Researcher: The target is a transmembrane protein from Armatimonadota, possibly just one domain of it.

Target sequence: MGFRCVLKGRGGIVKSDSLERRRVNGWMVYSLVTTTLFLAGVLVQNVLTQPGRQEGIAASERVLRLAGQRDFEGIAASSAPAVVEFMQQRDEKWGKVVKYSFEDSLVQIGGSPAQVWWRVWRERKNVRETFYCINDRVVQAFVSWPEAEQK

Starting minibinder: SEEEIEEILKQLRQLLFNAFMLAKPGDKEAENIFEEMMNILQALKNLKDIEENKAKAEEYMEKMKNHPAYGLYYDEFRELYDELVEEVEEEAAQ

Co-folded model of the target and the binder:
Amino acid sequence: MGFRCVLKGRGGIVKSDSLERRRVNGWMVYSLVTTTLFLAGVLVQNVLTQPGRQEGIAASERVLRLAGQRDFEGIAASSAPAVVEFMQQRDEKWGKVVKYSFEDSLVQIGGSPAQVWWRVWRERKNVRETFYCINDRVVQAFVSWPEAEQK
Amino acid sequence: SEEEIEEILKQLRQLLFNAFMLAKPGDKEAENIFEEMMNILQALKNLKDIEENKAKAEEYMEKMKNHPAYGLYYDEFRELYDELVEEVEEEAAQ
């Protein structure tokens, strides 16, 4: 009935049933192969991006740690000038970094660039901060969301 | 206003990052464009050396236009950049 509409009328009834089973078997094999290749591709991508994810996370964590110590010279040694400026401005406006928690990261397959999101508790404000990293350097930082409580 | 400048700047940063994500791994030109343009945009936001940074921005936007990854976003980037400059110059005139 529905399975054989396209090939009806060609003839070869017994062979037609055999061919239908082969197409179903071939579809099952094709599906298994494509699913396996997809899963292998996902696994390879995860393995290839994991070092770069950790590198970007570590670079941005180091900046947050140094900001909590108010060590802006330490930040400047490994970060772009814009990052130092951002950290100084936020320190003046909201106080030093007290606590931080990793939220997410997005990394190119080659390990760089990376975008890293942190929840950052400063003495007077709690915001989500975004960091752009090239390898082990932070090259830009900013507040991720409109600041409803900025003063 | 500073709020308008910051909003345009956020969009410009996201365009740069999205384009950079499409570059070949290890593309040093893409790294240079990203880092330098980020510095230029930050300096413009701070109203620092506006004419000098506008000139640098034009240089790097030409590099973006000719780059296979950044070029895909060039027209949108240029439009937002021109808006940023208008707001920056208006702010500086006050």
């Amino acid at each position: 009935m529905g399975f054989r509409c396209v090939l009806k009328g060609r003839g070869g009834i017994v062979k037609s049933d055999s061919l239908e089973r082969r197409r179903v078997n071939g579809w099952m094999v094709y599906s298994l192969v494509t699913t396996t290749l997809f899963l292998a591709g996902v696994l390879v991508q995860n393995v290839l991006t994991q070092p770069g994810r950790q590198e970007g996370i570590a670079a941005s964590e180091r900046v947050l740690r140094l900001a909590g110590q108010r060590d802006f010279e330490g930040i400047a040694a490994s970060s772009a000038p814009a990052v130092v400026e951002f950290m100084q401005q936020r320190d003046e406006k909201w106080g030093k970094v007290v606590k931080y928690s990793f939220e997410d990261s997005l990394v190119q397959i080659g390990g760089s660039p990376a975008q890293v999101w942190w929840r950052v508790w400063r003495e007077r404000k709690n915001v989500r901060e975004t960091f752009y990293c090239i390898n082990d350097r932070v090259v830009q930082a900013f507040v991720s969301w409109p600041e409803a409580e900025q003063k | 206003s500073e709020e308008e400048i910051e909003e345009i700047l956020k969009q410009l940063r996201q365009l740069l990052f999205n384009a950079f994500m499409l570059a070949k791994p290890g593309d040093k030109e893409a790294e240079n464009i990203f880092e330098e343009m980020m510095n230029i945009l930050q300096a413009l936001k701070n109203l620092k050396d506006i004419e000098e940074n506008k000139a640098k921005a034009e240089e790097y936007m030409e590099k973006m236009k000719n780059h296979p990854a950044y070029g895909l976003y060039y027209d949108e980037f240029r439009e937002l950049y021109d808006e940023l400059v208008e707001e920056v110059e208006e702010e500086a005139a006050q």

All structures and effects on binding here are a model's predictions, plausible but not measured.

What happens in the first trial, with methionine in place of the binder's Phe20, which rests against the target's Pro113 and Ile134?

Modeller: It comes out behind in the prediction. Met20 keeps Pro113 and makes a backbone hydrogen bond to the target's Gln108, but loses Ile134. A flexible chain probably covers this nonpolar patch less well than a broad ring. Phe20 stays.

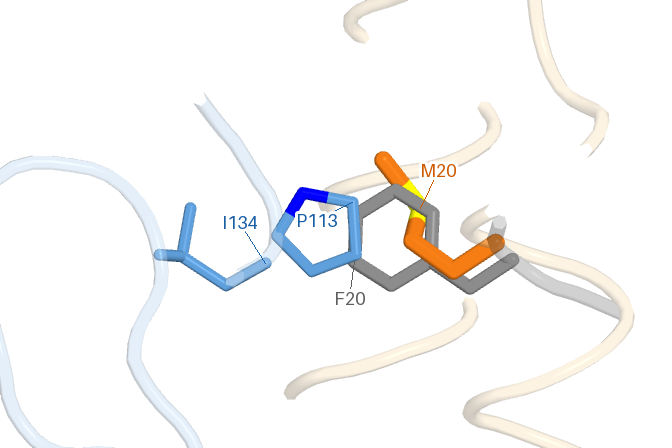
Methionine in place of Phe20 beside Pro113 and Ile134, with the old side chain gray, the new one orange and target residues blue. Each close-up shows one of several predicted models, with close polar atoms joined by dashes; the text counts only contacts that most of the models share.

Researcher: And histidine in place of Lys10, a first-helix binder residue that only grazes the target's Trp145?

Modeller: The modelled interface improves. His10 lies against the target's Phe142 and Trp145, and the binder's Glu7 also reaches Trp145. A flat ring likely suits these aromatic neighbours better than a mobile lysine. This becomes the working design.

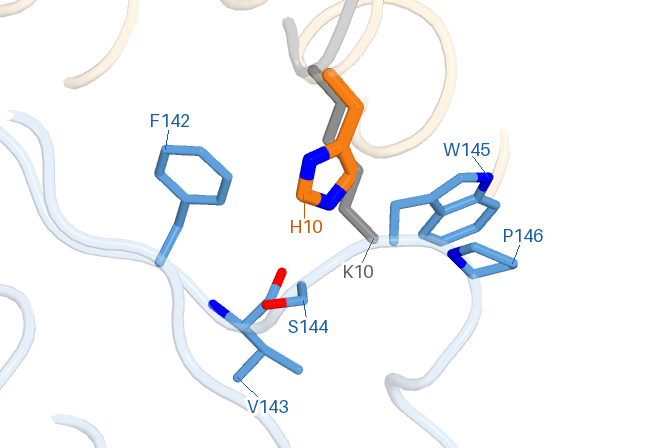
Histidine in place of Lys10, near the target's Phe142 and Trp145.

Researcher: On the binder's second helix, Met38 contacts the target's Tyr132 and Gln140. What about phenylalanine in its place?

Modeller: That falls behind the working design. Phe38 has the same partners, but the binder's Glu7 leaves Trp145 and sits near the target's like-charged Glu149. A rigid ring may adapt less easily than methionine, which stays.

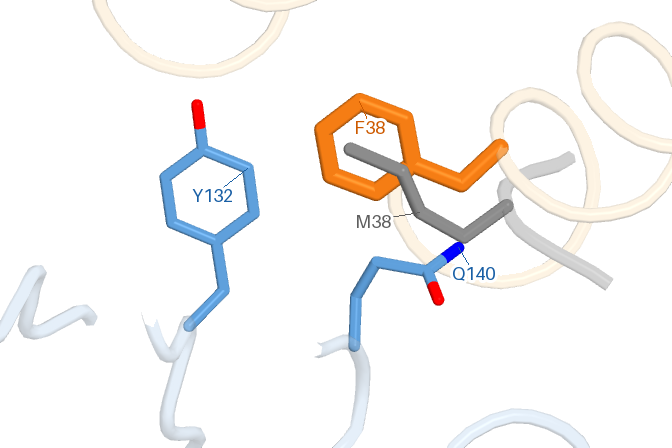
Phenylalanine in place of Met38, with the target's Tyr132 and Gln140.

Researcher: Suppose the binder has leucine in place of Phe20, the ring on the target's Pro113 and Ile134.

Modeller: The modelled interface deteriorates. Leu20 reaches only Pro113, and the binder's Pro25 comes away from the target's Gly110. As with methionine, being hydrophobic seems insufficient without the ring's span, so the change is dropped.

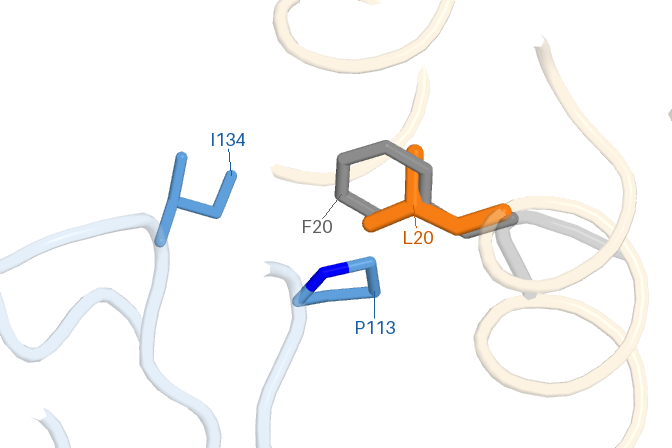
Leucine in place of Phe20, with the target's Pro113 and Ile134.

Researcher: How does tyrosine fare in place of the binder's Phe34, which sits on the target's Tyr132 and Val139?

Modeller: It comes out behind in the prediction. Tyr34 holds Tyr132 but loses Val139. The added hydroxyl finds no hydrogen bond to the target and may push the ring off that nonpolar surface. Phe34 stays.

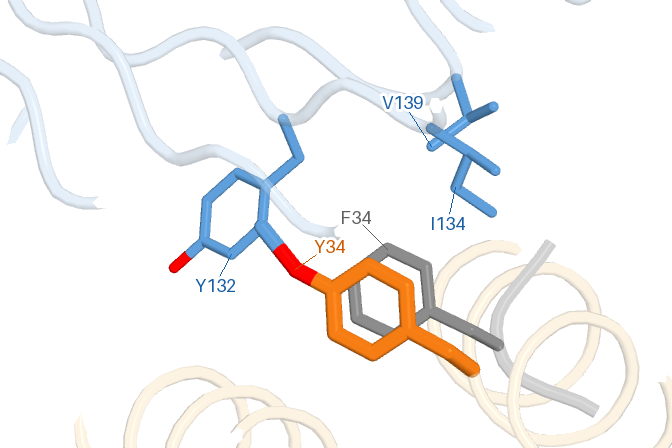
Tyrosine in place of Phe34, among the target's Tyr132, Ile134 and Val139.

Researcher: The binder's Arg13 lies along the target's Tyr132 and Phe142. What does phenylalanine in its place do?

Modeller: It lands far behind, and the model cannot place the binder with confidence. That leaves no contacts to interpret, though losing arginine's polar tip may matter. The working design keeps Arg13.

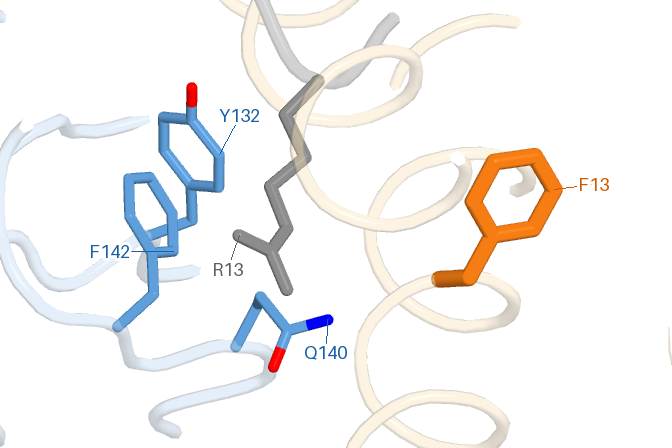
Phenylalanine in place of Arg13, overlaid on the earlier pose near the target's Tyr132, Gln140 and Phe142.

Researcher: And tyrosine in place of Arg13, against the same target residues, Tyr132 and Phe142?

Modeller: That comes out about level. Tyr13 keeps both partners and also contacts and hydrogen-bonds to the target's Gln140, while the binder's Gln42 bonds to the backbone of the target's Ala82. A ring seems acceptable here if it carries a polar group. With no clear gain, Arg13 remains.

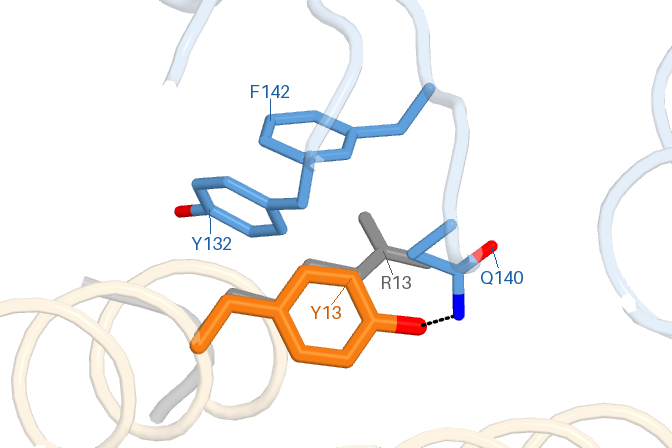
Tyrosine in place of Arg13, with the target's Tyr132, Gln140 and Phe142.

Researcher: What about tryptophan in place of the binder's Phe34, on the target's Tyr132 and Val139?

Modeller: The modelled interface deteriorates sharply. Trp34 keeps both and adds the target's Ile134, but the binder's Phe20 loses Ile134 and its Met21 loses the target's Leu106. The bigger ring probably displaces its neighbours, so it is not kept.

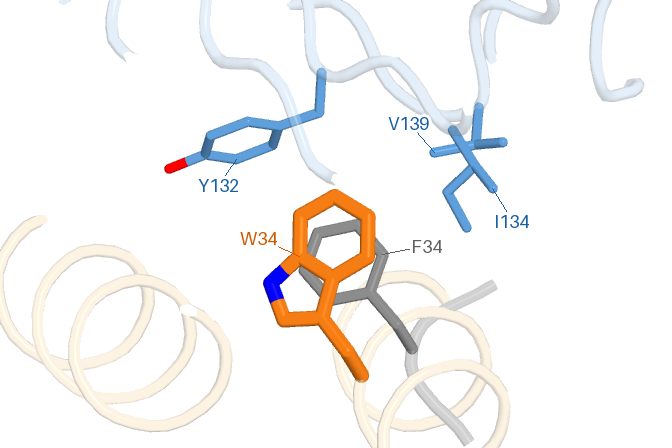
Tryptophan in place of Phe34, among the target's Tyr132, Ile134 and Val139.

Researcher: The binder's Phe17 nestles among the target's Pro113, Ala114, Gln115 and Tyr132. How does threonine do in its place?

Modeller: It comes out far behind in the prediction. Thr17 touches Gln115 and hydrogen-bonds to Tyr132 but abandons the rest, and the binder's Met21 slips off the target's Leu106 and Val107. The new bond apparently cannot repay the lost nonpolar packing. Phe17 stays.

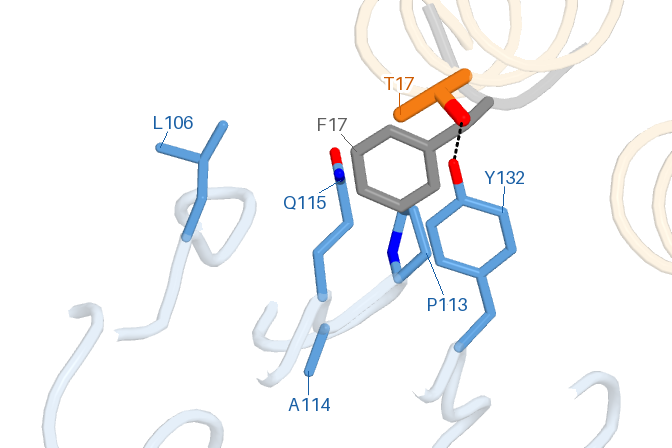
Threonine in place of Phe17, with the target's Leu106, Pro113, Ala114, Gln115 and Tyr132.

Researcher: What follows from tyrosine in place of Lys45, a second-helix binder residue with no consistent target contact?

Modeller: The design drops far behind, with no reliable bound arrangement. The contacts do not explain why, and Lys45 is retained.

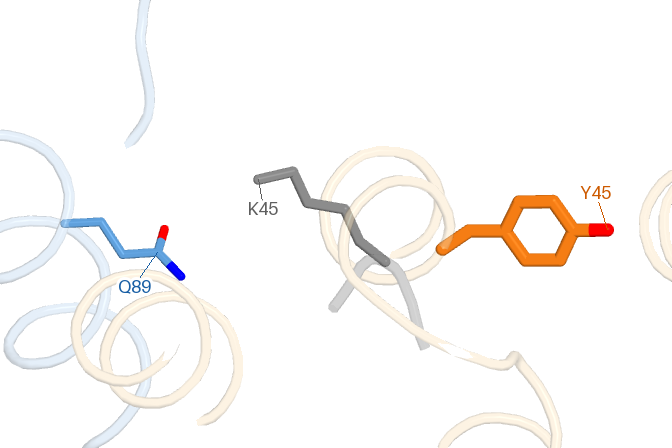
Tyrosine in place of Lys45, overlaid on the earlier pose near the target's Gln89.

Researcher: In the loop after the binder's first helix, Pro25 touches the target's Gly110. What about lysine in its place?

Modeller: This comes out ahead in the prediction and becomes the working design. Lys25 hardly meets Gly110, and the binder's Met21 loses the target's Val107. However, the binder's Gln14 now hydrogen-bonds to the target's Gln115 and Tyr132, and its Glu6 meets the target's Ala148. Removing proline's backbone constraint may let the first helix settle differently.

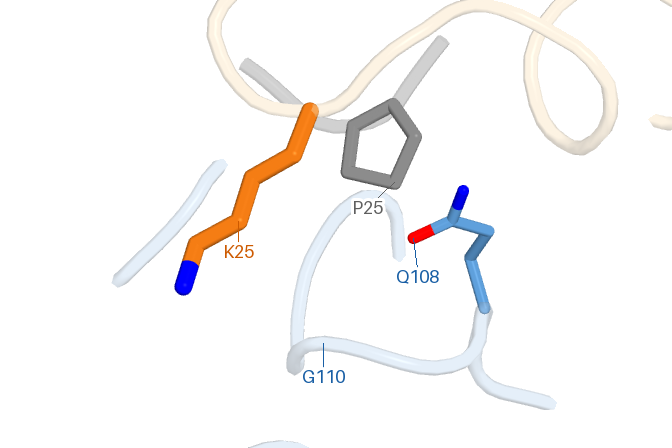
Lysine in place of Pro25, near the target's Gln108 and Gly110.

Researcher: With Lys25 in the binder, how does phenylalanine fare in place of Arg13, still on the target's Tyr132 and Phe142?

Modeller: It again trails by a wide margin and is dropped. This time there is a pose, with Phe13 against the target's Tyr132, Gln140 and Phe142, but the binder's Glu7 and His10 both lose the target's Trp145. Since tyrosine is tolerated in the earlier trial, the missing polar tip is a likelier cause than the ring itself.

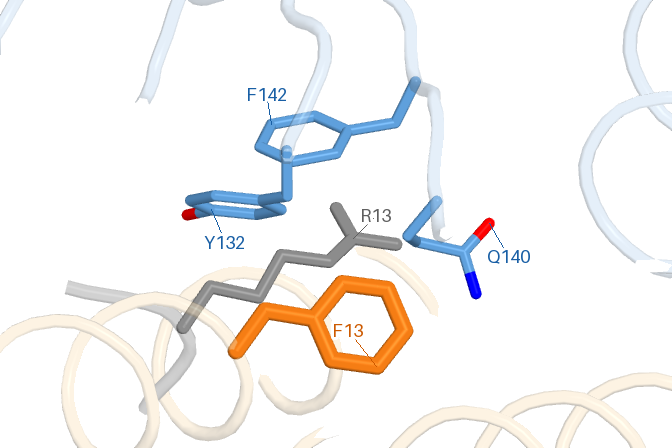
Phenylalanine in place of Arg13, with the target's Tyr132, Gln140 and Phe142.

Researcher: And isoleucine in place of the binder's Phe34, which covers the target's Tyr132 and Val139?

Modeller: It comes out far behind, without a dependable placement on the target. Smaller, larger and more polar replacements all lose here, suggesting a close fit to phenylalanine's shape. Phe34 stays.

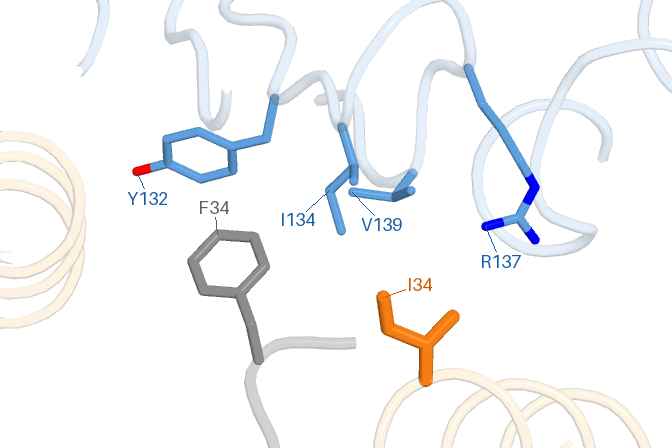
Isoleucine in place of Phe34, overlaid on the earlier pose near the target's Tyr132, Ile134, Arg137 and Val139.

Researcher: The binder's His10 now leans on the target's Trp145. What does leucine in its place do?

Modeller: The modelled interface deteriorates greatly. Leu10 touches the target's Phe142 as well as Trp145, while the binder's Glu6 loses the target's Ala148. The contacts explain little of this, but histidine's flat, polar ring may offer something neither leucine nor lysine can. His10 stays.

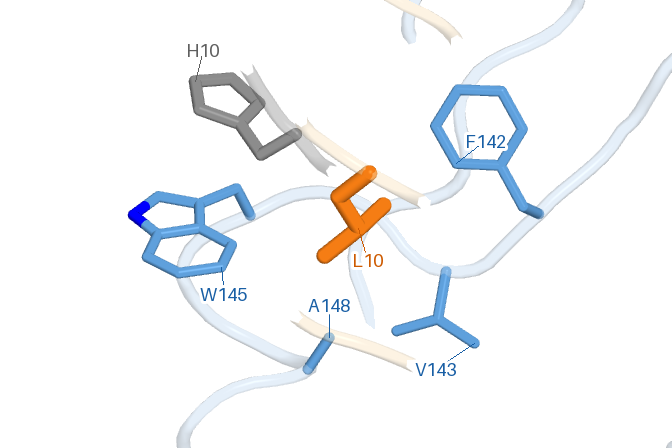
Leucine in place of His10, near the target's Phe142, Trp145 and Ala148.

Researcher: What about leucine in place of Ala23, a binder loop residue with a backbone hydrogen bond to the target's Gln108?

Modeller: That falls far behind in the prediction. The backbone bond survives, but the binder's Gln14 loses its bonds to the target's Gln115 and Tyr132, and its Glu35 leaves the target's Ile134. Extra bulk may distort the loop and shift the helices. Ala23 remains.

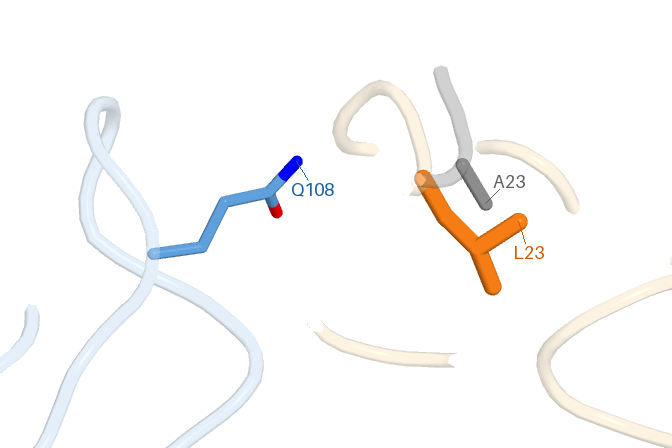
Leucine in place of Ala23, beside the target's Gln108.

Researcher: How about tyrosine in place of the binder's Phe17, now surrounded by the target's Leu106, Pro113, Ala114, Gln115 and Tyr132?

Modeller: It comes out behind, although Tyr17 keeps all those contacts and adds hydrogen bonds to the backbone of Leu106 and Pro113. Stripping water from the hydroxyl may cost more than the bonds return. Phe17 stays.

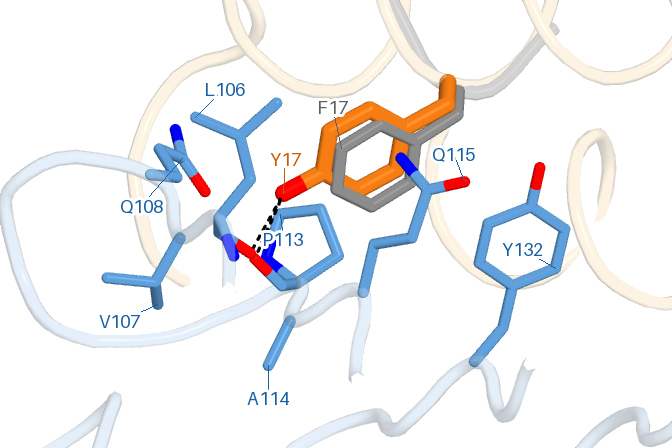
Tyrosine in place of Phe17, among the target's Leu106, Pro113, Ala114, Gln115 and Tyr132.

Researcher: And in this working design, methionine in place of the binder's Phe20, on the target's Pro113 and Ile134?

Modeller: The modelled interface deteriorates badly. Met20 holds only Pro113, and the binder's Glu35 also loses Ile134, though its Phe34 picks it up. Once more the ring seems needed to bridge the patch, so Phe20 stays.

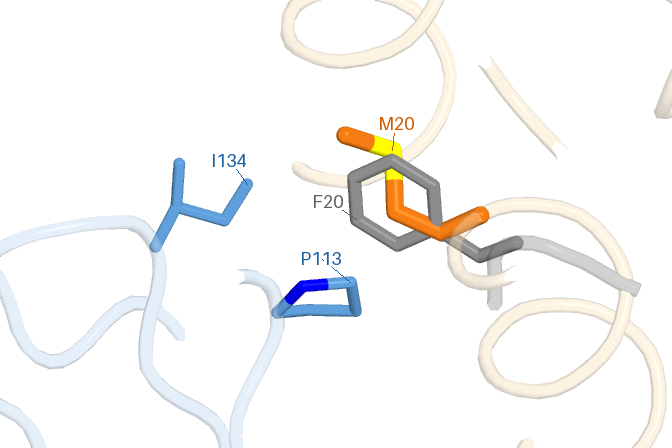
Methionine in place of Phe20, with the target's Pro113 and Ile134.

Researcher: Which design is best overall?

Modeller: The one with histidine in place of Lys10 and lysine in place of Pro25. It comes out far ahead of the start, with a confidently predicted interface.

Final sequence: SEEEIEEILHQLRQLLFNAFMLAKKGDKEAENIFEEMMNILQALKNLKDIEENKAKAEEYMEKMKNHPAYGLYYDEFRELYDELVEEVEEEAAQ

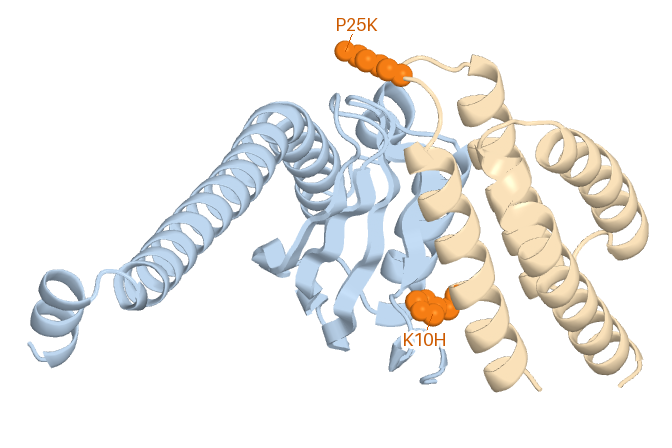
The final complex, with the target pale blue, the binder pale orange and the changed side chains as orange spheres.

Researcher: What does this target want from a binder?

Modeller: The predictions favor a core of binder phenylalanines: Phe17 between the target's Leu106, Pro113 and Tyr132, Phe20 across its Pro113 and Ile134, and Phe34 on its Tyr132 and Val139. Around these, they favor histidine at binder position 10 against the target's Trp145, a polar-tipped arginine or tyrosine at 13, and flexible methionine at 38. In the binder's loop, they prefer small Ala23, and lysine over proline at 25.

The modelled interface also uses hydrogen bonds from the binder's Gln14 to the target's Gln115 and Tyr132, backbone bonds from the binder's Met21 and Ala23 to the target's Gln108, and a salt bridge from the binder's Glu35 to the target's Arg137, though no trial changes Gln14, Met21 or Glu35.

The predictions disfavor resizing the core rings or adding hydroxyls to them, purely nonpolar side chains at binder positions 10 and 13, bulk at 23, and tyrosine at 45. Extra contacts alone do not ensure stronger predicted binding, especially when neighbouring residues lose theirs.